Scientist: Which surface does this nanobody cover on its target, a bacterial heavy metal-associated domain protein? Here are the sequences.

Target: MKKVYKIEVDCANCANKIQDAVEKIEGVEAAKINFMLQKLTVTYAEGVDVKLKLDEIVKLAKKIEPDFVLN

Starting nanobody: QVQLVESGGGSVQAGGSLRLSCAASGSIDSNWAFGWFRQAPGKEREGVAALNPGRGKTYYADSVKGRFTVSLDNAKNTVYLQMNSLKPEDTALYYCAAWLSVRGGEGDGEEIVYWGQGTQVTVSA

Predicted structure:
């Protein structure tokens, strides 16, 4: 399942670090941040609780960049 | 729908300047963001600069920071890209783009970007 989220990230390098970390989360098959569009696209594995997994993603992203926001 | 028309491309020597314009028409408001993208021969299209009027923010690729400035004339619905200190590496087809930058969450897996036809920028050594 693929979902697109509106995000806020101010630094291209920060966006790349978040993308790389999120790709490694169990239950995440792919993740891409489009820095210019300020969008995060996540492809979830089958059977994943998307809401619970999204909370995990946001927490990880904020650890990397405290100013990260998911809207 | 949104239509985008670029202009201002051309040939310039390294170190020179150009200003690209993108006239936007259609239903445009503060929920829309705009950007400039470029594609050199044999390379993938890459983002250059973006402007989000609703957030009051601009974003730049690291390769153009300090040299390029994106701006919007709300009265004319025209987005500009001021390109200074141009380098041969900046040679590309430059595209204007527009998309919805809604503050609320989006979860349906679709992203729609409207593109112009592009304008060529050639920077000679």
């Amino acid at each position: 399942m693929k979902k697109v989220y509106k995000i806020e990230v101010d630094c291209a390098n920060c966006a790349n670090k978040i993308q790389d970390a999120v790709e490694k989360i169990e239950g995440v098959e792919a993740a891409k941040i489009n820095f210019m569009l300020q969008k995060l696209t996540v492809t979830y594995a089958e059977g994943v609780d998307v809401k619970l997994k999204l909370d995990e993603i946001v927490k990880l992203a904020k650890k990397i960049e405290p100013d990260f926001v998911l809207n | 729908q949104v239509q985008l028309v670029e202009s201002g491309g051309g040939s310039v020597q390294a170190g020179g300047s150009l200003r690209l314009s993108c006239a936007a028409s259609g239903s445009i408001d503060s929920n829309w963001a705009f950007g400039w993208f470029r594609q050199a021969p044999g390379k993938e299209r890459e983002g250059v600069a973006a402007l989000n009027p609703g957030r009051g923010k601009t974003y730049y690729a690291d390769s153009v920071k300090g040299r390029f400035t994106v701006s919007l004339d709300n009265a004319k619905n025209t987005v500009y890209l001021q390109m200074n200190s141009l380098k041969p590496e900046d040679t590309a087809l430059y595209y204007c783009a527009a998309w919805l930058s809604v503050r609320g969450g989006e979860g349906d897996g679709e992203e729609i970007v409207y593109w112009g036809q592009g304008t060529q920028v050639t920077v000679s050594a």

Colleague: It covers strands and adjoining residues that mix charged and hydrophobic side chains. The binder's F37 and A50 meet the target's M36, while CDR2 and CDR3 make the other main contacts. Numbering is sequential along each chain. All structures and outcomes here are model predictions, so experiments might show different binding effects.

Scientist: What comes of Y59N in CDR2, with R103Q and G105A in CDR3?

Colleague: It ranks lower than the start, which stays the running best. Y59 lies against the target's F35 and Q38, whereas the smaller asparagine keeps only F35. The other two positions merely graze the target either way, so the lost ring may be the cost.

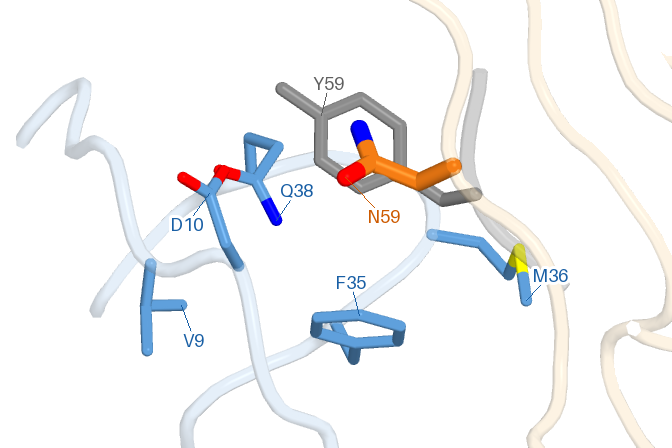
Y59N near the target's F35 and Q38, with the old side chain gray, the new one orange and target residues blue. Throughout, dashed lines are the polar contacts of just the one model drawn; the text follows the consensus of the predictions, so the two can differ.

Scientist: And K57R in CDR2, with E111F and V113I in CDR3?

Colleague: This ranks higher and becomes the running best. R57 preserves the salt bridge to the target's D10. F111 gives up a salt bridge to target K39 but packs against V4, L37 and K39, and I113 reaches L37 more fully. The binder's G107 and G109 also gain backbone hydrogen bonds to V4. Better hydrophobic cover plausibly helps, though no edit is isolated.

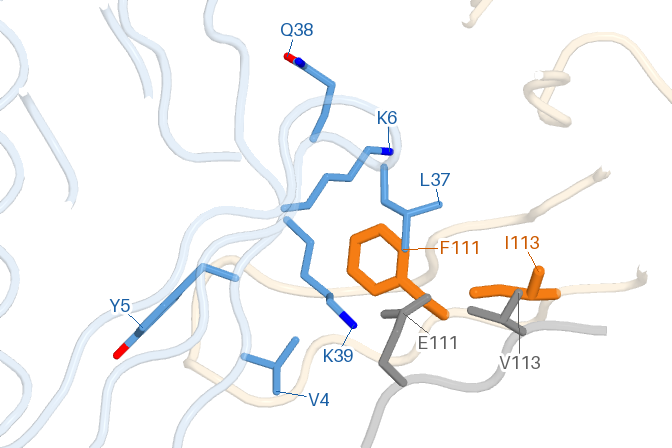
E111F and V113I beside the target's V4, L37 and K39.

Scientist: How about R57P and I113V?

Colleague: The design ranks far lower, with no reliable pose. Proline cannot form the salt bridge to target D10, and valine shortens the side chain against L37. Either could matter.

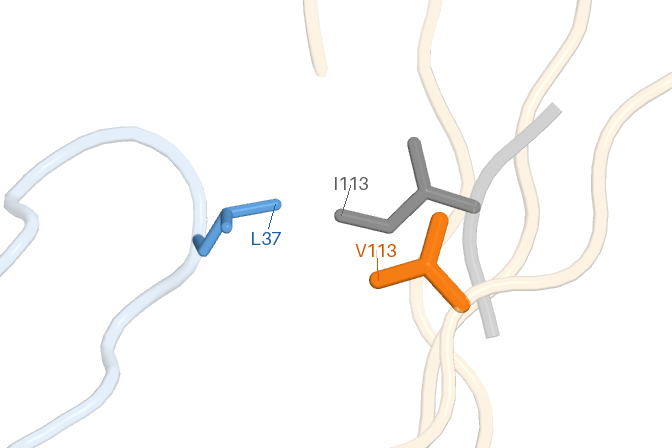
I113V beside the target's L37.

Scientist: What about W99L, G107V and F111Y, all in CDR3?

Colleague: They rank far lower, and the binder cannot be placed confidently. The edits shrink a side chain on target L37, crowd a glycine bonded to V4 and add a hydroxyl near hydrophobic residues. Their effects cannot be separated.

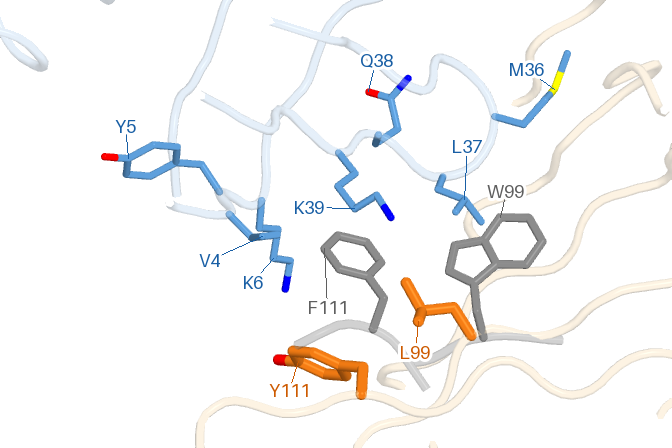
F111Y and W99L laid onto the earlier pose, near the target's V4, M36 and L37.

Scientist: And G107Y with G109M?

Colleague: Far lower in rank. Both backbone hydrogen bonds to target V4 disappear, Y107 only brushes N71, and M109 finds no lasting contact. New contacts elsewhere with K6 and L37 do not compensate. These long or bulky side chains may not fit the loop.

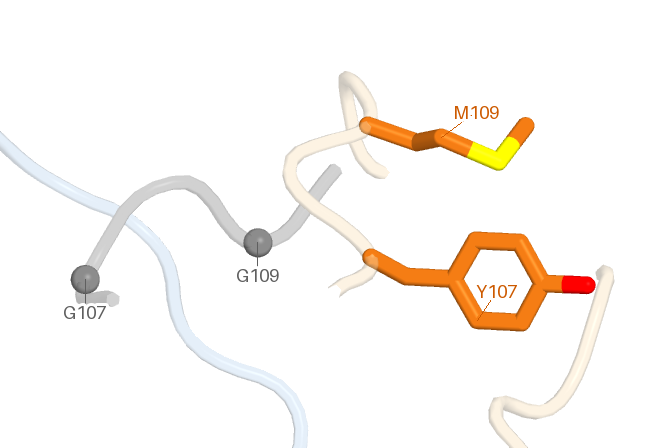
G107Y and G109M, with the old binder laid onto the new pose and no target residue close enough to draw.

Scientist: Where do R57Y and F111G land?

Colleague: They rank far lower, without a trustworthy pose. The charge facing target D10 and the ring covering V4, L37 and K39 go together, probably removing support from both loops.

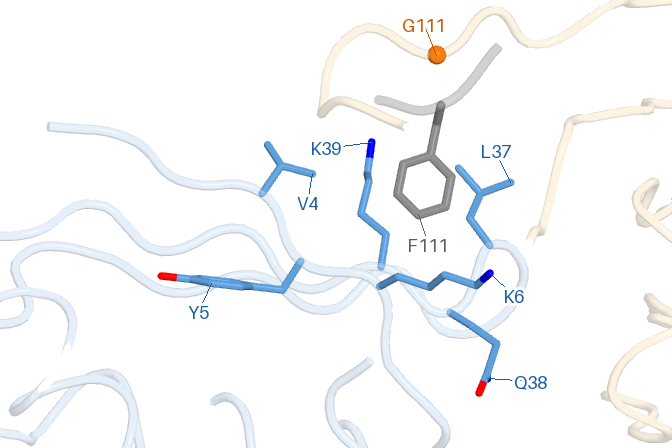
F111G laid onto the earlier pose, near the target's V4, L37 and K39.

Scientist: What follows from E106S and G109V in CDR3?

Colleague: The pair ranks higher and is carried forward, though the contacts hardly explain why. S106 loses the glutamate's faint contacts with target Y5 and K51, and V109 only skims V4 and K6. The backbone bonds from 107 and 109 to V4 go, while F111 replaces S101 against K6.

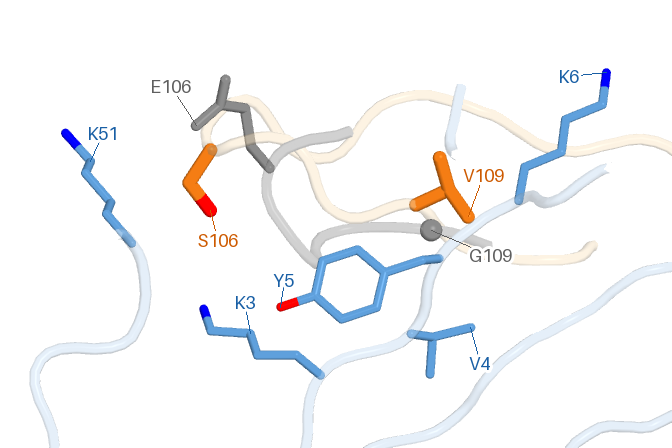
G109V and E106S near the target's V4, Y5, K6 and K51.

Scientist: Then Y59W, W99M and F111H?

Colleague: That step ranks far lower and yields no dependable pose. Three aromatic contacts change at once: 59 on target F35 and Q38, 99 on M36 and L37, and 111 on V4, K6, L37 and K39. Altered shape or histidine's polarity could be responsible.

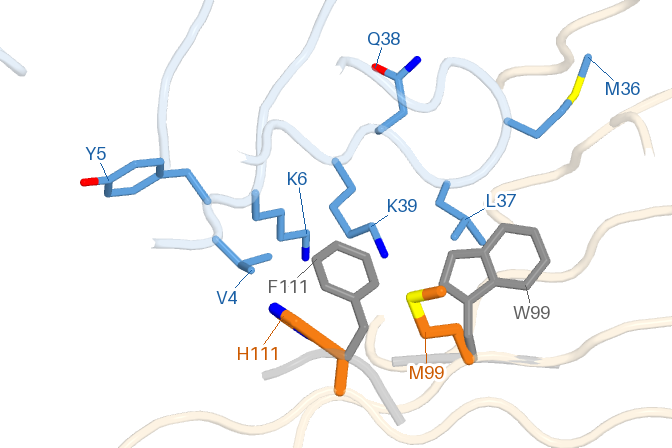
F111H and W99M laid onto the earlier pose, near the target's V4, M36, L37 and K39.

Scientist: How do W32F in CDR1 and G107T fare?

Colleague: They rank higher, giving a new running best. Neither residue at 32 contacts the target steadily, while T107 lightly touches Y5, L54 and N71, where glycine had no stable contact. Such small differences suggest an indirect effect, perhaps on loop shape.

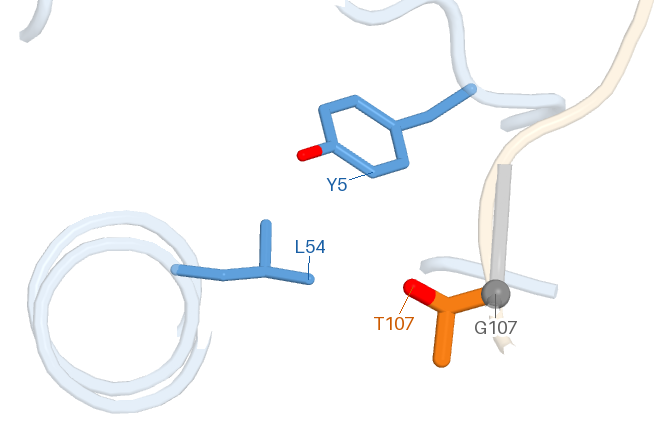
G107T near the target's Y5 and L54.

Scientist: What about R55V in CDR2, with W99K and V109M?

Colleague: These rank far lower, leaving the pose uncertain. In the running best, R55 makes a salt bridge to target E8 and hydrogen bonds to N71 and the I7 backbone, despite the like charge of K6 nearby. Valine's side chain can do none of that. W99K puts a charge by L37, and V109M replaces a residue now packed against V4, Y5 and K6 and backbone-bonded to V4.

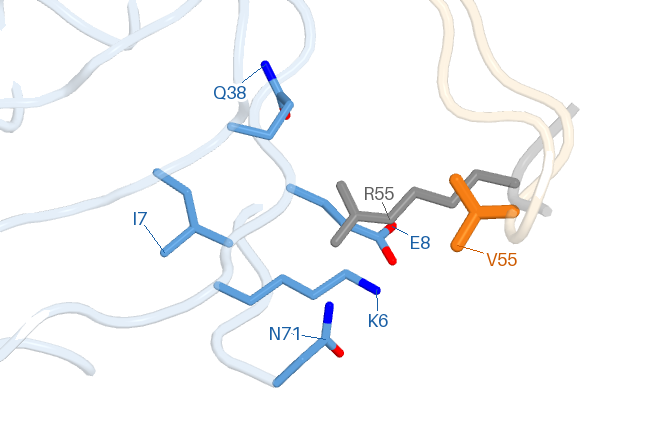
R55V near the target's K6, I7, E8 and N71.

Scientist: And Y59F with F111Q?

Colleague: The result ranks far lower, with no convincing placement. Position 59 keeps a ring for target F35 and Q38 and loses only its hydroxyl. Losing the ring over V4 and L37 looks more disruptive, but that is an inference.

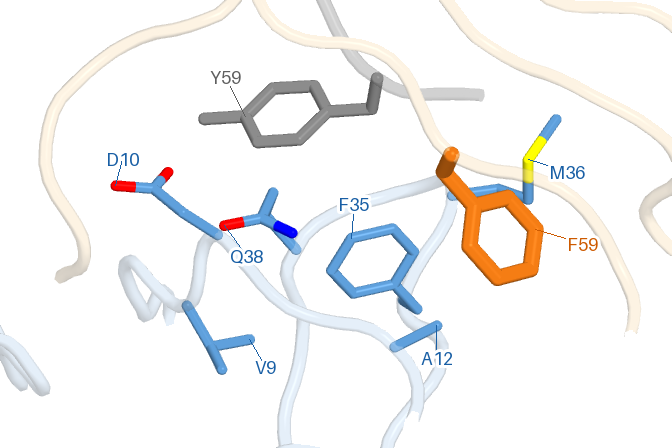
Y59F near the target's F35 and Q38.

Scientist: Suppose F111Q comes with S101Q and R103N, also in CDR3?

Colleague: This ranks far lower too, and the pose shifts. Q111 keeps target L37 but loses V4 and K39, while 101 and 103 remain marginal. The binder's R55 loses its bond to I7, and D108 its packing on K3. New bonds from R57 to E8 and S106 to V4 do not make up for it.

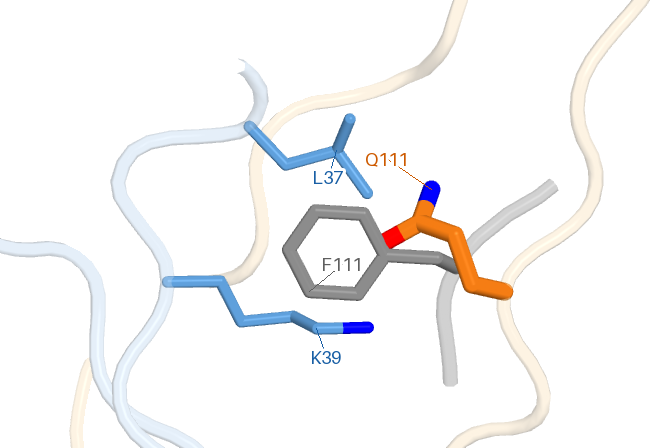
F111Q near the target's L37 and K39, with the old binder laid onto the new pose.

Scientist: What happens with R55H and S101D?

Colleague: They rank far lower. Histidine only grazes target E8, losing arginine's salt bridge and hydrogen bonds, probably for lack of reach and charge. Salt bridges do appear, from D101 to K39 and R57 to E8, without rescuing the design.

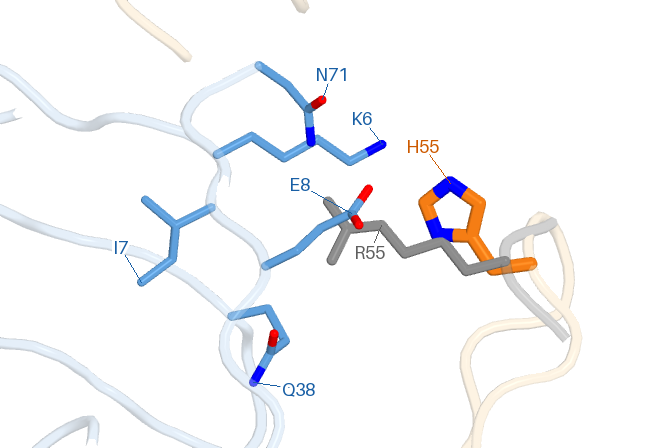
R55H near the target's I7, E8 and N71.

Scientist: And S101D paired with T107M?

Colleague: Again the rank is far lower. D101 goes from serine's faint touch to a salt bridge with target K6, and M107 trades light contacts with Y5, L54 and N71 for one with V4. But R55 loses its salt bridge to E8, and D108 its packing on Y5. A new charge pair may come at the expense of existing contacts.

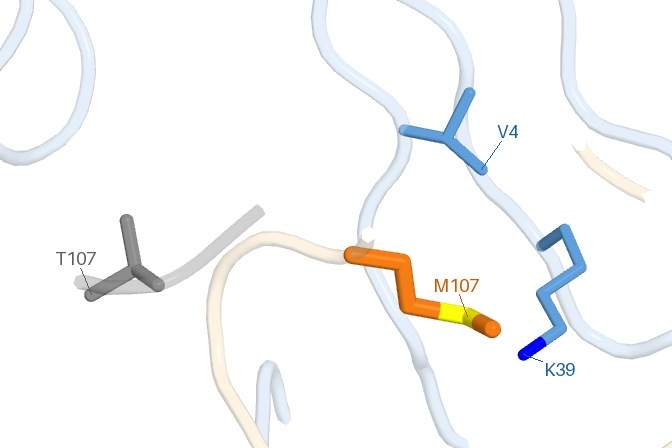
T107M near the target's V4 and K39, with the old binder laid onto the new pose.

Scientist: How about L100P and T107H in CDR3?

Colleague: The variant ranks far lower, and no pose is credible. L100 has no persistent target contact and T107 only faint ones, so contacts say little. Proline may distort the loop's backbone.

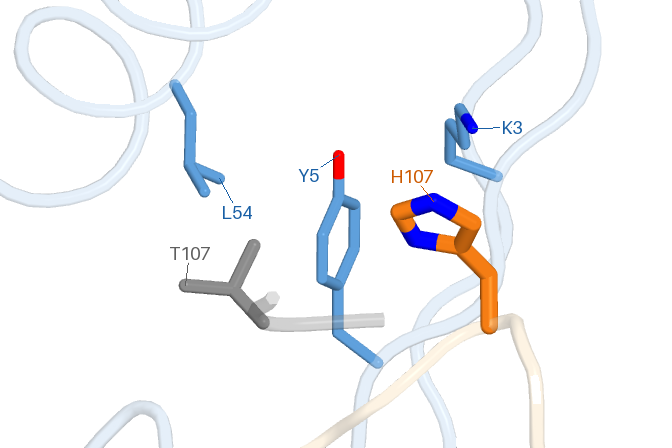
T107H laid onto the earlier pose, near the target's K3, Y5 and L54.

Scientist: What do R103N, D108F and V109E do in that loop?

Colleague: Together they rank far lower. F108 keeps target Y5 but cannot keep aspartate's salt bridge to K3. E109 loses valine's packing and its backbone bond to V4, suggesting that glutamate suits this spot poorly. N103 drops a faint contact with N71, and R55 loses its bond to I7.

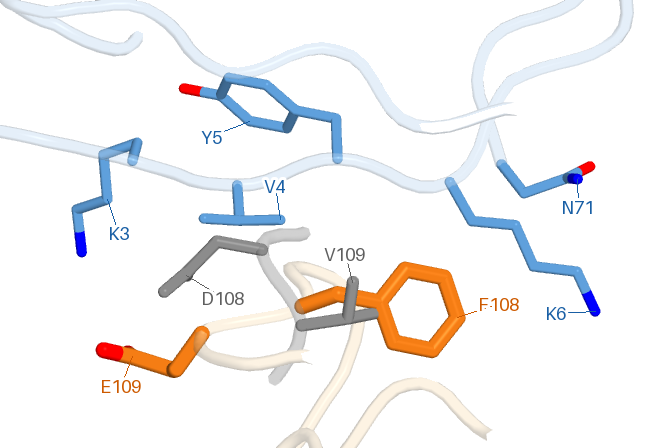
D108F and V109E beside the target's K3, V4, Y5 and K6.

Scientist: And Y59G with F111W?

Colleague: That ranks far lower, with the binder's position unresolved. Glycine leaves no side chain for target F35 and Q38, and tryptophan may be too large between V4, L37 and K39.

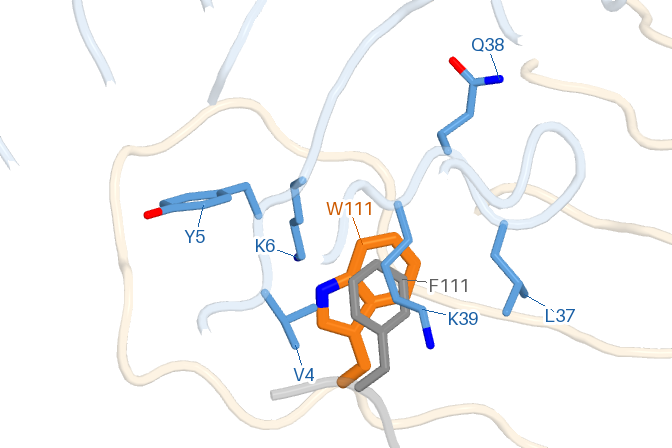
F111W near the target's V4, L37 and K39.

Scientist: How does the design fare with R57K, V109F and F111Q?

Colleague: It ranks far lower. K57 keeps the salt bridge to target D10, but F109 only brushes V4, Q111 only brushes K39, and D108 comes off K3 and Y5. The damage seems to lie in CDR3, whose main contacts along the strands largely vanish.

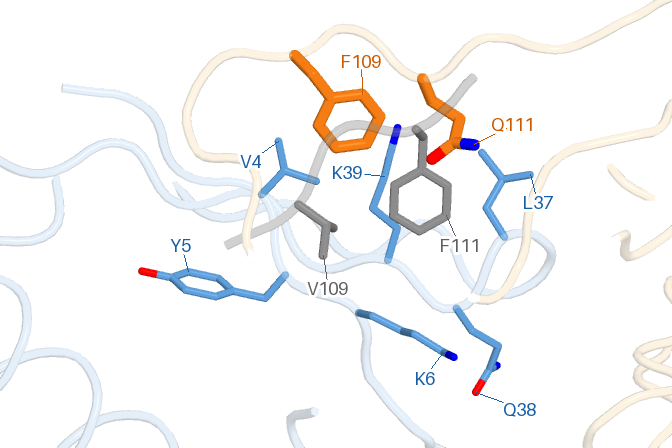
F111Q and V109F near the target's V4, Y5, L37 and K39.

Scientist: Which design is best overall?

Colleague: The one carrying W32F, K57R, E106S, G107T, G109V, E111F and V113I. It ranks far higher than the start, and its predicted interface is confident.

Final nanobody: QVQLVESGGGSVQAGGSLRLSCAASGSIDSNFAFGWFRQAPGKEREGVAALNPGRGRTYYADSVKGRFTVSLDNAKNTVYLQMNSLKPEDTALYYCAAWLSVRGGSTDVEFIIYWGQGTQVTVSA

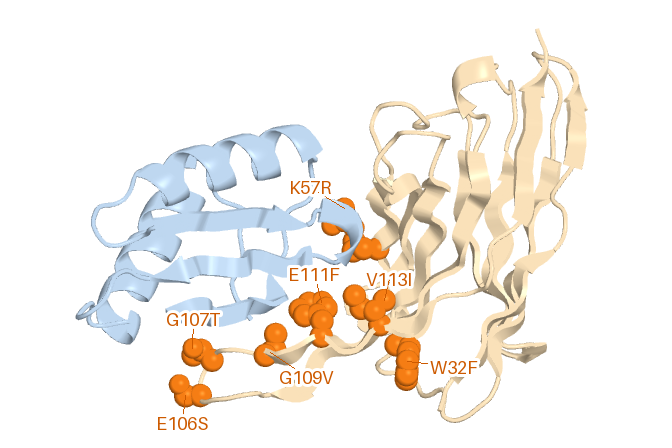
The final complex, with the target pale blue, the binder pale orange and the side chains that differ from the start as orange spheres.

Scientist: So what does this target want from a binder?

Colleague: The predictions favor hydrophobic cover for the target's V4, M36 and L37, supplied by the binder's F37, A50, W99, F111 and I113. They favor valine at 109, lying along target V4, Y5 and K6, and tyrosine at 59 against F35 and Q38. Around these sit matched charges: binder R55 with target E8, a positive residue at 57 with D10, and D108 with K3.

Since the edits come in groups, individual effects remain inferences. Still, the predictions argue against replacing F111 or R55, putting large side chains at 107 or 109, introducing proline at 57 or 100, and adding aspartate at 101 just to gain a salt bridge.